# A nanobody at the edge of a beta-propeller repeat protein

The target is a PQQ-binding-like beta-propeller repeat protein from Gemmatimonadaceae, possibly just one domain: MARSRISNVIYVGVGSHVVAIQASSGEELWRTKLKNSSFVTVSLEGDALYAGAGGEVFCLEPTSGQILWHNKLKGLGLGIVAFTGSSVSAAQAAAMAAQAAATTAATV

The starting binder is a nanobody: QVQLQESGGGLEQPGGSLRLSCATSGVTFRINREGWYRQAPGKQRELVATFSSNGNTNYADFVEGRFTISRDNAKNTVYLQMNGLRPEDTAVYYCHALRFGRGGTEVYDYWGQGTQVTVSS

Structure prediction before any mutation:
């Protein structure tokens, strides 16, 4: 008879990816690459996992990391996508502002 | 009630091959990830290979392309083909299954009893 163990899942956004991590072991369960962006925000809502990257919103299946849909939010820029109940640190905001300035300079 | 039954372990020579099998039964829900772990005496249990329900595979660095994980869906069986065996591969190999709970907030682990693999030095 197989023994079972229960562990929470941590969903994190980092380095253009969303990563699911087993809390009890720290083991990576899956990762999904999104739009190239240093800042990826995530929000788990019911049975769906939402992520923001580079001003775009993605919906992922929490158990597999499969992208279910993607909305580019055309015309709203490359900002951090903030979900209700989340926060963006001052350090993240400063880093994103620096990245945006560098991108604008590169396109001159 | 989930049951995992390993088989296929044994004694082998360096450079030899073994195929481990893990039959899964009693499952009334979707298994999201299956895999193999191993534990040598005096060491911590370590990941060997995983197979996700989407067909993705992952291998520990020490596998170095020598092992292959696969699944036969008709038999509900996961295999680990072990080639190029080395004395360092000597361990008890455990079958592992994992599922996500509703809403993706929790996971549940299921473990087999283990099968001994011994590679002579």
């Amino acid at each position: 008879m197989a023994r079972s163990r229960i562990s929470n899942v941590i969903y994190v956004g980092v380095g253009s990816h969303v990563v699911a991590i087993q809390a009890s072991s720290g083991e990576e369960l899956w990762r999904t690459k999104l739009k190239n962006s240093s800042f990826v925000t995530v929000s788990l809502e019911g049975d769906a996992l939402y992520a923001g990257a580079g001003g775009e919103v993605f919906c992922l299946e929490p158990t597999s990391g499969q992208i279910l849909w993607h909305n580019k939010l055309k015309g709203l820029g490359l900002g951090i996508v903030a979900f209700t109940g989340s926060s963006v640190s001052a350090a993240q905001a400063a880093a994103m502002a620096a990245q945006a300035a560098a991108t604008t300079a590169a396109t001159v | 009630q989930v049951q995992l039954q390993e088989s296929g372990g044994g004694l082998e020579q360096p450079g030899g091959s073994l195929r481990l099998s893990c039959a899964t039964s009693g499952v009334t829900f979707r298994i999201n990830r299956e895999g193999w772990y191993r534990q040598a005496p005096g060491k911590q249990r370590e990941l060997v290979a995983t197979f996700s329900s989407n067909g993705n595979t992952n291998y520990a660095d020490f596998v170095e392309g020598r092992f292959t994980i696969s699944r036969d869906n008709a038999k509900n069986t996961v295999y680990l083909q072990m080639n190029g065996l080395r004395p360092e591969d000597t361990a008890v190999y455990y079958c592992h299954a994992l599922r996500f709970g509703r809403g993706g907030t929790e996971v549940y682990d299921y473990w087999g009893q283990g099968t001994q693999v011994t590679v002579s030095s």

Numbering is sequential along each chain, with no antibody scheme. The site centers on the target's N-terminal strand, where binder CDR3 residues T105, V107 and D109 pair backbones with target V9, S7 and R5. Nearby, binder F100 rests against target V9, L29 and T63, while binder R33 and Y37 engage target E27.

All structures and binding effects here are a prediction model's presumably sensible guesses, not measurements. Each candidate mutates the incumbent, the best binder so far.

## The CDR3 tip and neighboring loops

Problem: What happens with F100→L and D109→L, both in CDR3?

Solution: Computed binding goes down sharply, and no reliable pose emerges. Leucine offers less surface than the F100 ring and cannot reproduce D109's salt bridge to target R5 or hydrogen bond to target Q22. Either loss could be responsible.

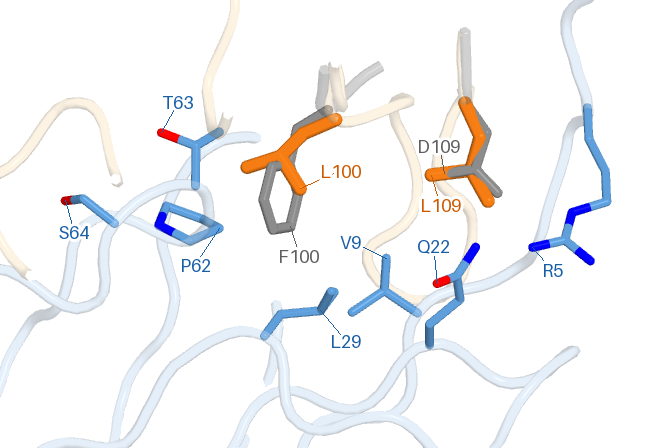
F100→L and D109→L laid onto the earlier pose, with old side chains gray, new ones orange, and target residues including R5, V9, Q22 and L29 blue. Each close-up shows one of several predicted models, with close polar atoms joined by dashes; the description keeps to bonds found in a majority of the models.

Problem: How does F100→Q fare alongside G104→F, also in CDR3?

Solution: It ranks far worse, with no dependable placement. Glutamine puts a polar group where a ring met target V9 and L29, while phenylalanine adds bulk where glycine's backbone bonded to target Y11. Their effects cannot be separated here.

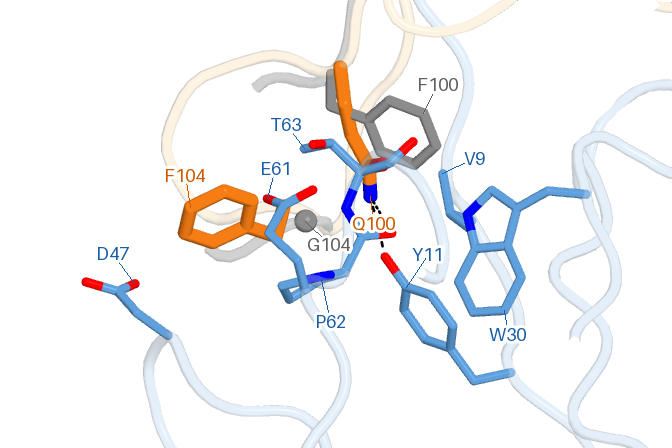
F100→Q and G104→F near target V9, Y11, W30 and T63.

Problem: What does N32→S do in CDR1?

Solution: Computed binding goes down, and the pose becomes uncertain. Binder N32 only grazes target T63, so its contacts do not explain the drop.

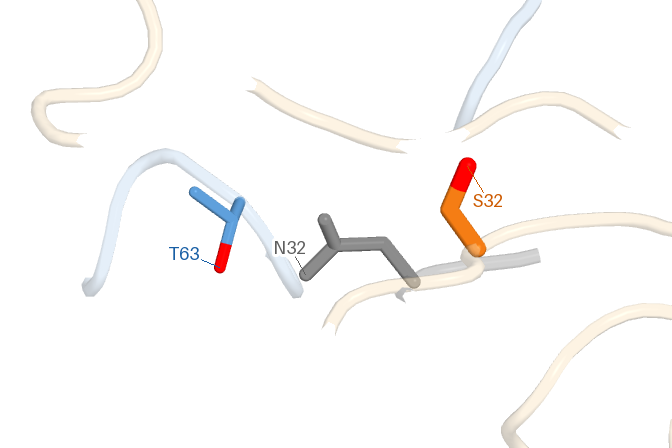
N32→S beside target T63.

Problem: And G104→Y by itself?

Solution: This candidate ranks better and becomes the incumbent. The backbone bond to target Y11 survives, and the new ring lies against target L44, D47, P62 and T63, plausibly covering surface that glycine left empty. Binder N32 settles against T63, although framework W111 loses its backbone bond to target R3. Since a ring fits here, F100→Q now looks the likelier culprit in the earlier pair.

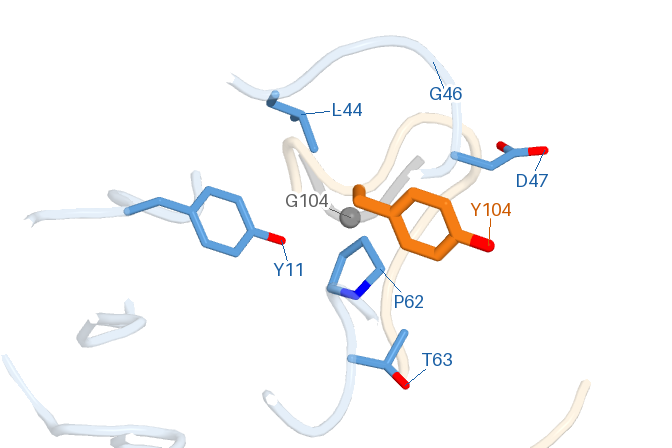
G104→Y among target Y11, L44, D47, P62 and T63.

Problem: Next door, what comes of G103→K?

Solution: Computed binding holds about level, so the incumbent stays. Like glycine, lysine merely skims target L44 and G46, and its charge finds no evident partner.

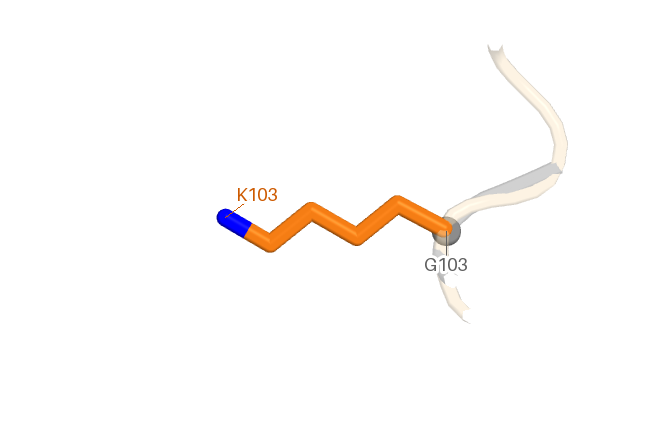
G103→K, with no target residue close enough to draw.

Problem: What about S52→F in CDR2 together with F100→W?

Solution: Computed binding goes up, and both mutations are carried forward. Binder S52 had no stable contact, whereas F52 meets target W30, T63 and S64. The incumbent's F100 touched target V9 and T63; W100 also reaches L29 and W30, and hydrogen-bonds to Y11, as an indole can and a phenyl ring cannot. Binder N54 gains hydrogen bonds to target S64 and Q66. Broader aromatic coverage probably helps, but neither mutation can claim the credit alone.

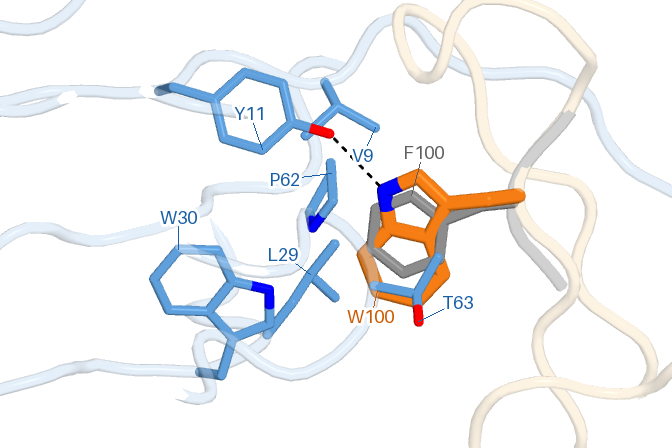
F100→W among target V9, Y11, L29, W30 and T63.

## The paired strand and CDR1

Problem: How does the CDR3 strand respond to E106→L?

Solution: The candidate ranks far worse. Binder E106 lay against target I6; leucine contacts the polar N8 instead. Leaving I6 may be costly, and the return of binder W111's backbone bond to target R3 does not compensate.

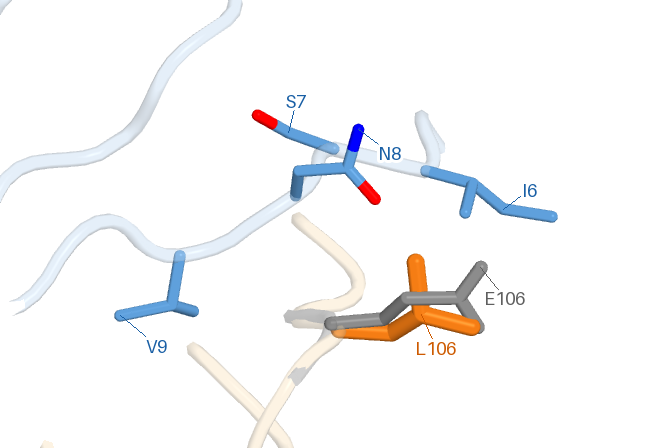
E106→L beside target I6, S7, N8 and V9.

Problem: One position along, what is the effect of V107→L?

Solution: Computed binding goes down steeply, leaving no convincing pose. Binder V107 pairs with target S7 and nestles among S7, V9 and Q22. Compact, beta-branched valine favors strands, and the longer leucine may crowd this space.

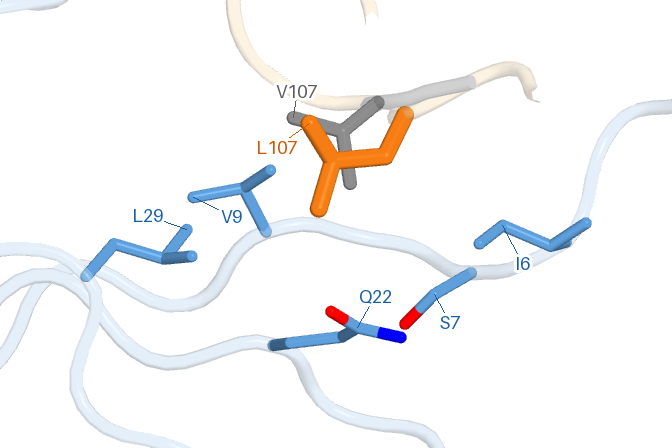
V107→L near target S7, V9 and Q22.

Problem: Where does R33→N in CDR1 land?

Solution: It ranks far worse and cannot be placed reliably. In the incumbent, binder R33 now lies along target L29 and hydrogen-bonds to its backbone. Asparagine is probably too short to do both.

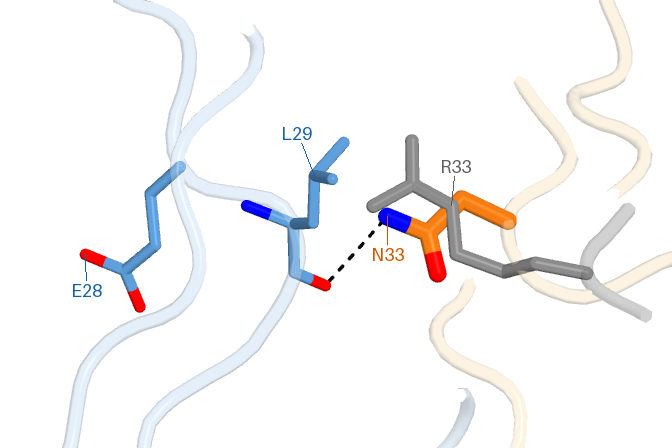
R33→N beside target E28 and L29.

Problem: What if R33→K is combined with Y110→F in CDR3?

Solution: Computed binding again goes down a long way, with no settled pose. Lysine keeps the charge but lacks the guanidinium group R33 presents near target L29. Phenylalanine removes the hydroxyl from the ring resting on target S4. This pair alone cannot assign blame.

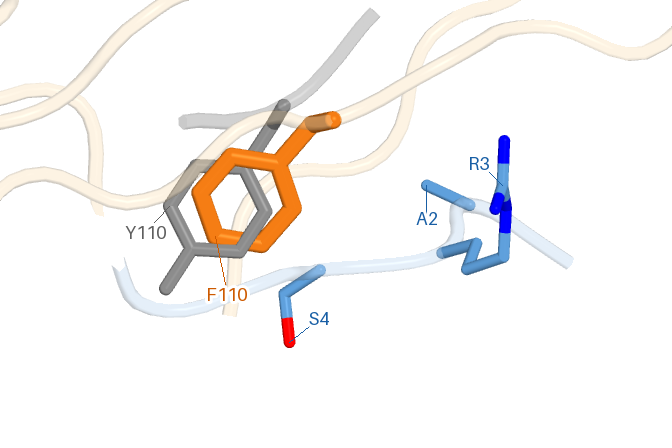
Y110→F near target A2, R3 and S4.

## The base and flanks of CDR3

Problem: What does Y110→F do alone?

Solution: It ranks far worse, also without a trustworthy pose. This mutation suffices for a large drop, leaving R33→K's own effect unknown. The hydroxyl seems important, although Y110's contact with target S4 does not show why.

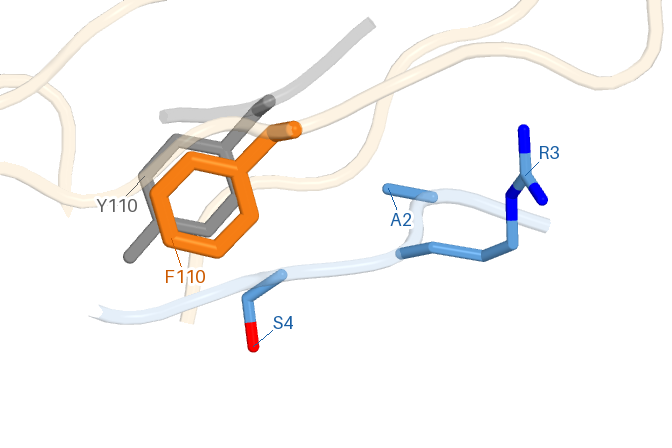
Y110→F alone, near target A2, R3 and S4.

Problem: How about Y110→Q?

Solution: Computed binding goes down heavily. Glutamine leaves target S4 and only brushes A2. Elsewhere, binder R33 shifts its hydrogen bond from target L29's backbone to E28's, binder N32 leaves target T63, and binder Y37 loses its bond to target E27. Polarity without the ring is apparently insufficient.

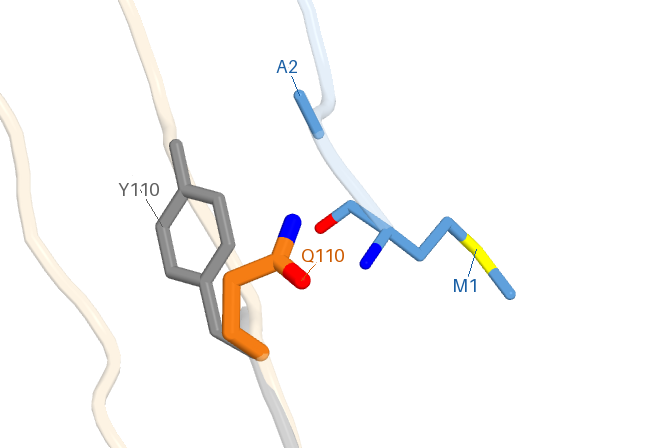
Y110→Q near target M1 and A2, with the old binder laid onto the new pose.

Problem: What follows from Y108→P?

Solution: The candidate ranks far worse, and its pose is unresolved. Binder Y108 covers target I6 from between the backbone-paired V107 and D109. Proline removes the ring and probably distorts the strand.

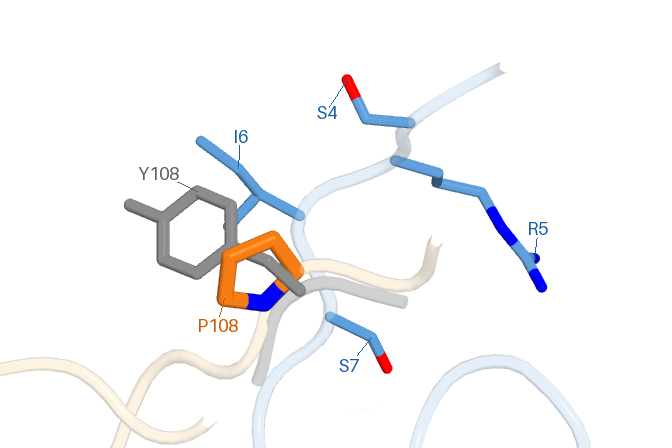
Y108→P beside target R5, I6 and S7.

Problem: On the other side of CDR3, what does L98→V bring?

Solution: Computed binding goes down. Leucine pressed against target L29, while the shorter valine hardly reaches L29 or Q22. Binder N32 moves from target T63 to L29, binder R33 trades its L29 bond for one to Q22, and binder Y37 loses its packing against target E27. Lost reach may drive this rearrangement.

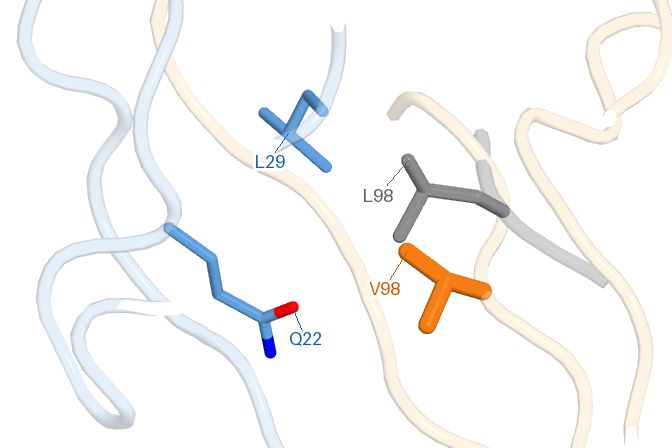
L98→V near target Q22 and L29.

Problem: Back on the strand, how does V107→W perform?

Solution: It ranks far worse, with no credible pose. As with leucine, the space valine fills beside target S7, V9 and Q22 seems too tight for a larger residue.

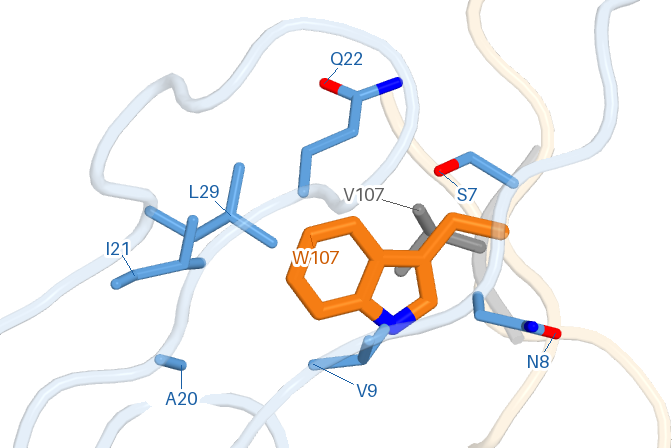
V107→W laid onto the earlier pose, near target S7, V9, Q22 and L29.

Problem: What results from G103→D with Y108→M?

Solution: Computed binding goes down. Aspartate stays at the fringe of target L44 and G46, and methionine still touches target I6. However, binder R33 loses its bond to target L29, while binder W100 and D109 lose packing against target W30 and R5, respectively. Either the added negative charge or the missing ring could unsettle the fit.

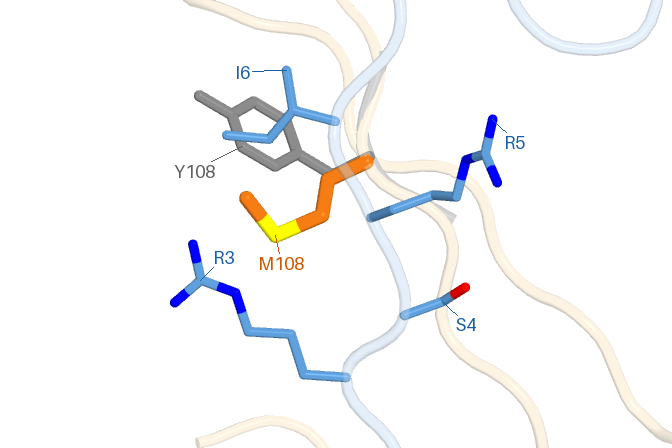
Y108→M near target S4, R5 and I6.

Problem: And L98→M?

Solution: This one ranks better and becomes the incumbent. Methionine contacts target L29 just as leucine did, so the contacts alone do not explain the gain. A longer, flexible chain may fit more snugly, consistent with valine's poorer showing.

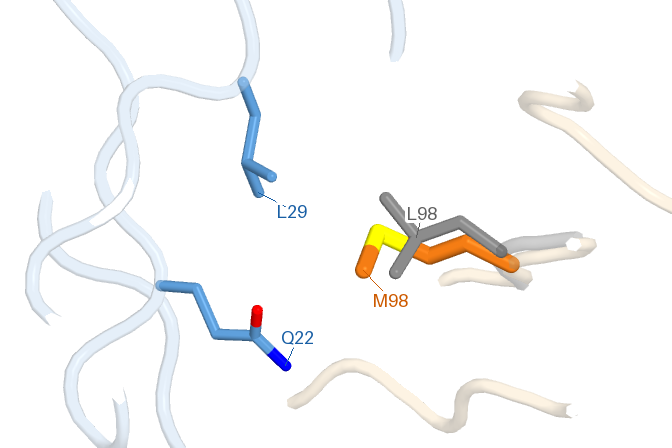
L98→M beside target Q22 and L29.

Problem: What does Y110→G do?

Solution: Computed binding goes down sharply, and no firm pose remains. Glycine removes the side chain that met target S4 and may loosen the strand. Like phenylalanine and glutamine, it lacks tyrosine's combination of ring and hydroxyl.

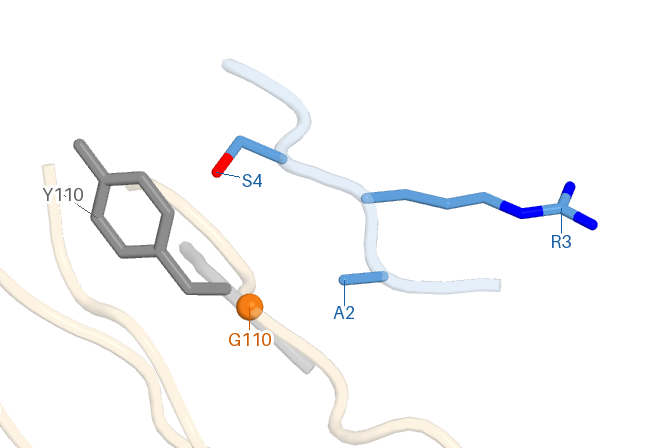
Y110→G near target A2, R3 and S4.

## The whole interface

The best design carries S52→F, L98→M, F100→W and G104→Y: QVQLQESGGGLEQPGGSLRLSCATSGVTFRINREGWYRQAPGKQRELVATFFSNGNTNYADFVEGRFTISRDNAKNTVYLQMNGLRPEDTAVYYCHAMRWGRGYTEVYDYWGQGTQVTVSS

It ranks far better than the start, and its predicted interface is moderately confident.

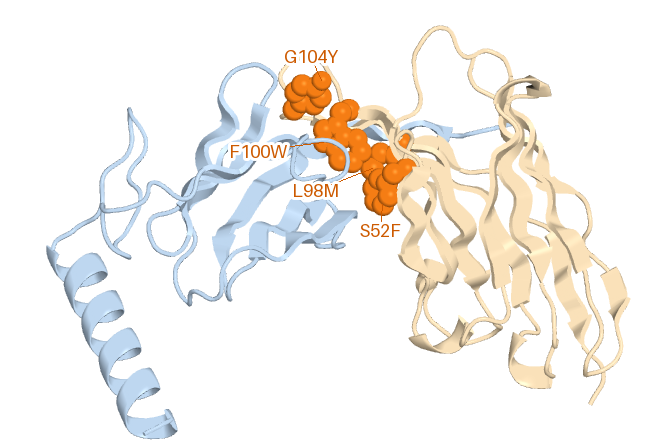
The final complex, with the target pale blue, the binder pale orange, and side chains that differ from the start as orange spheres.

The predictions favor a binder that extends the target's sheet, with T105, V107, D109 and W111 pairing to target V9, S7, R5 and R3. Along that strand, they favor small, branched valine at 107 and tyrosine at 110. The best design also keeps E106 and Y108 against target I6, and D109's salt bridge to target R5.

Beyond the strand, they favor aromatic coverage: Y104 against target D47, P62 and T63, and F52 with W100, tested only together, around target W30. Target L29 appears to suit long side chains, namely binder M98 and R33. Binder position 103 accepts lysine without benefit.

The predictions argue against enlarging 107, shortening 32, 33 or 98, replacing Y110, or putting leucine at 106 or proline at 108. They also counsel caution about giving up the ring at 100.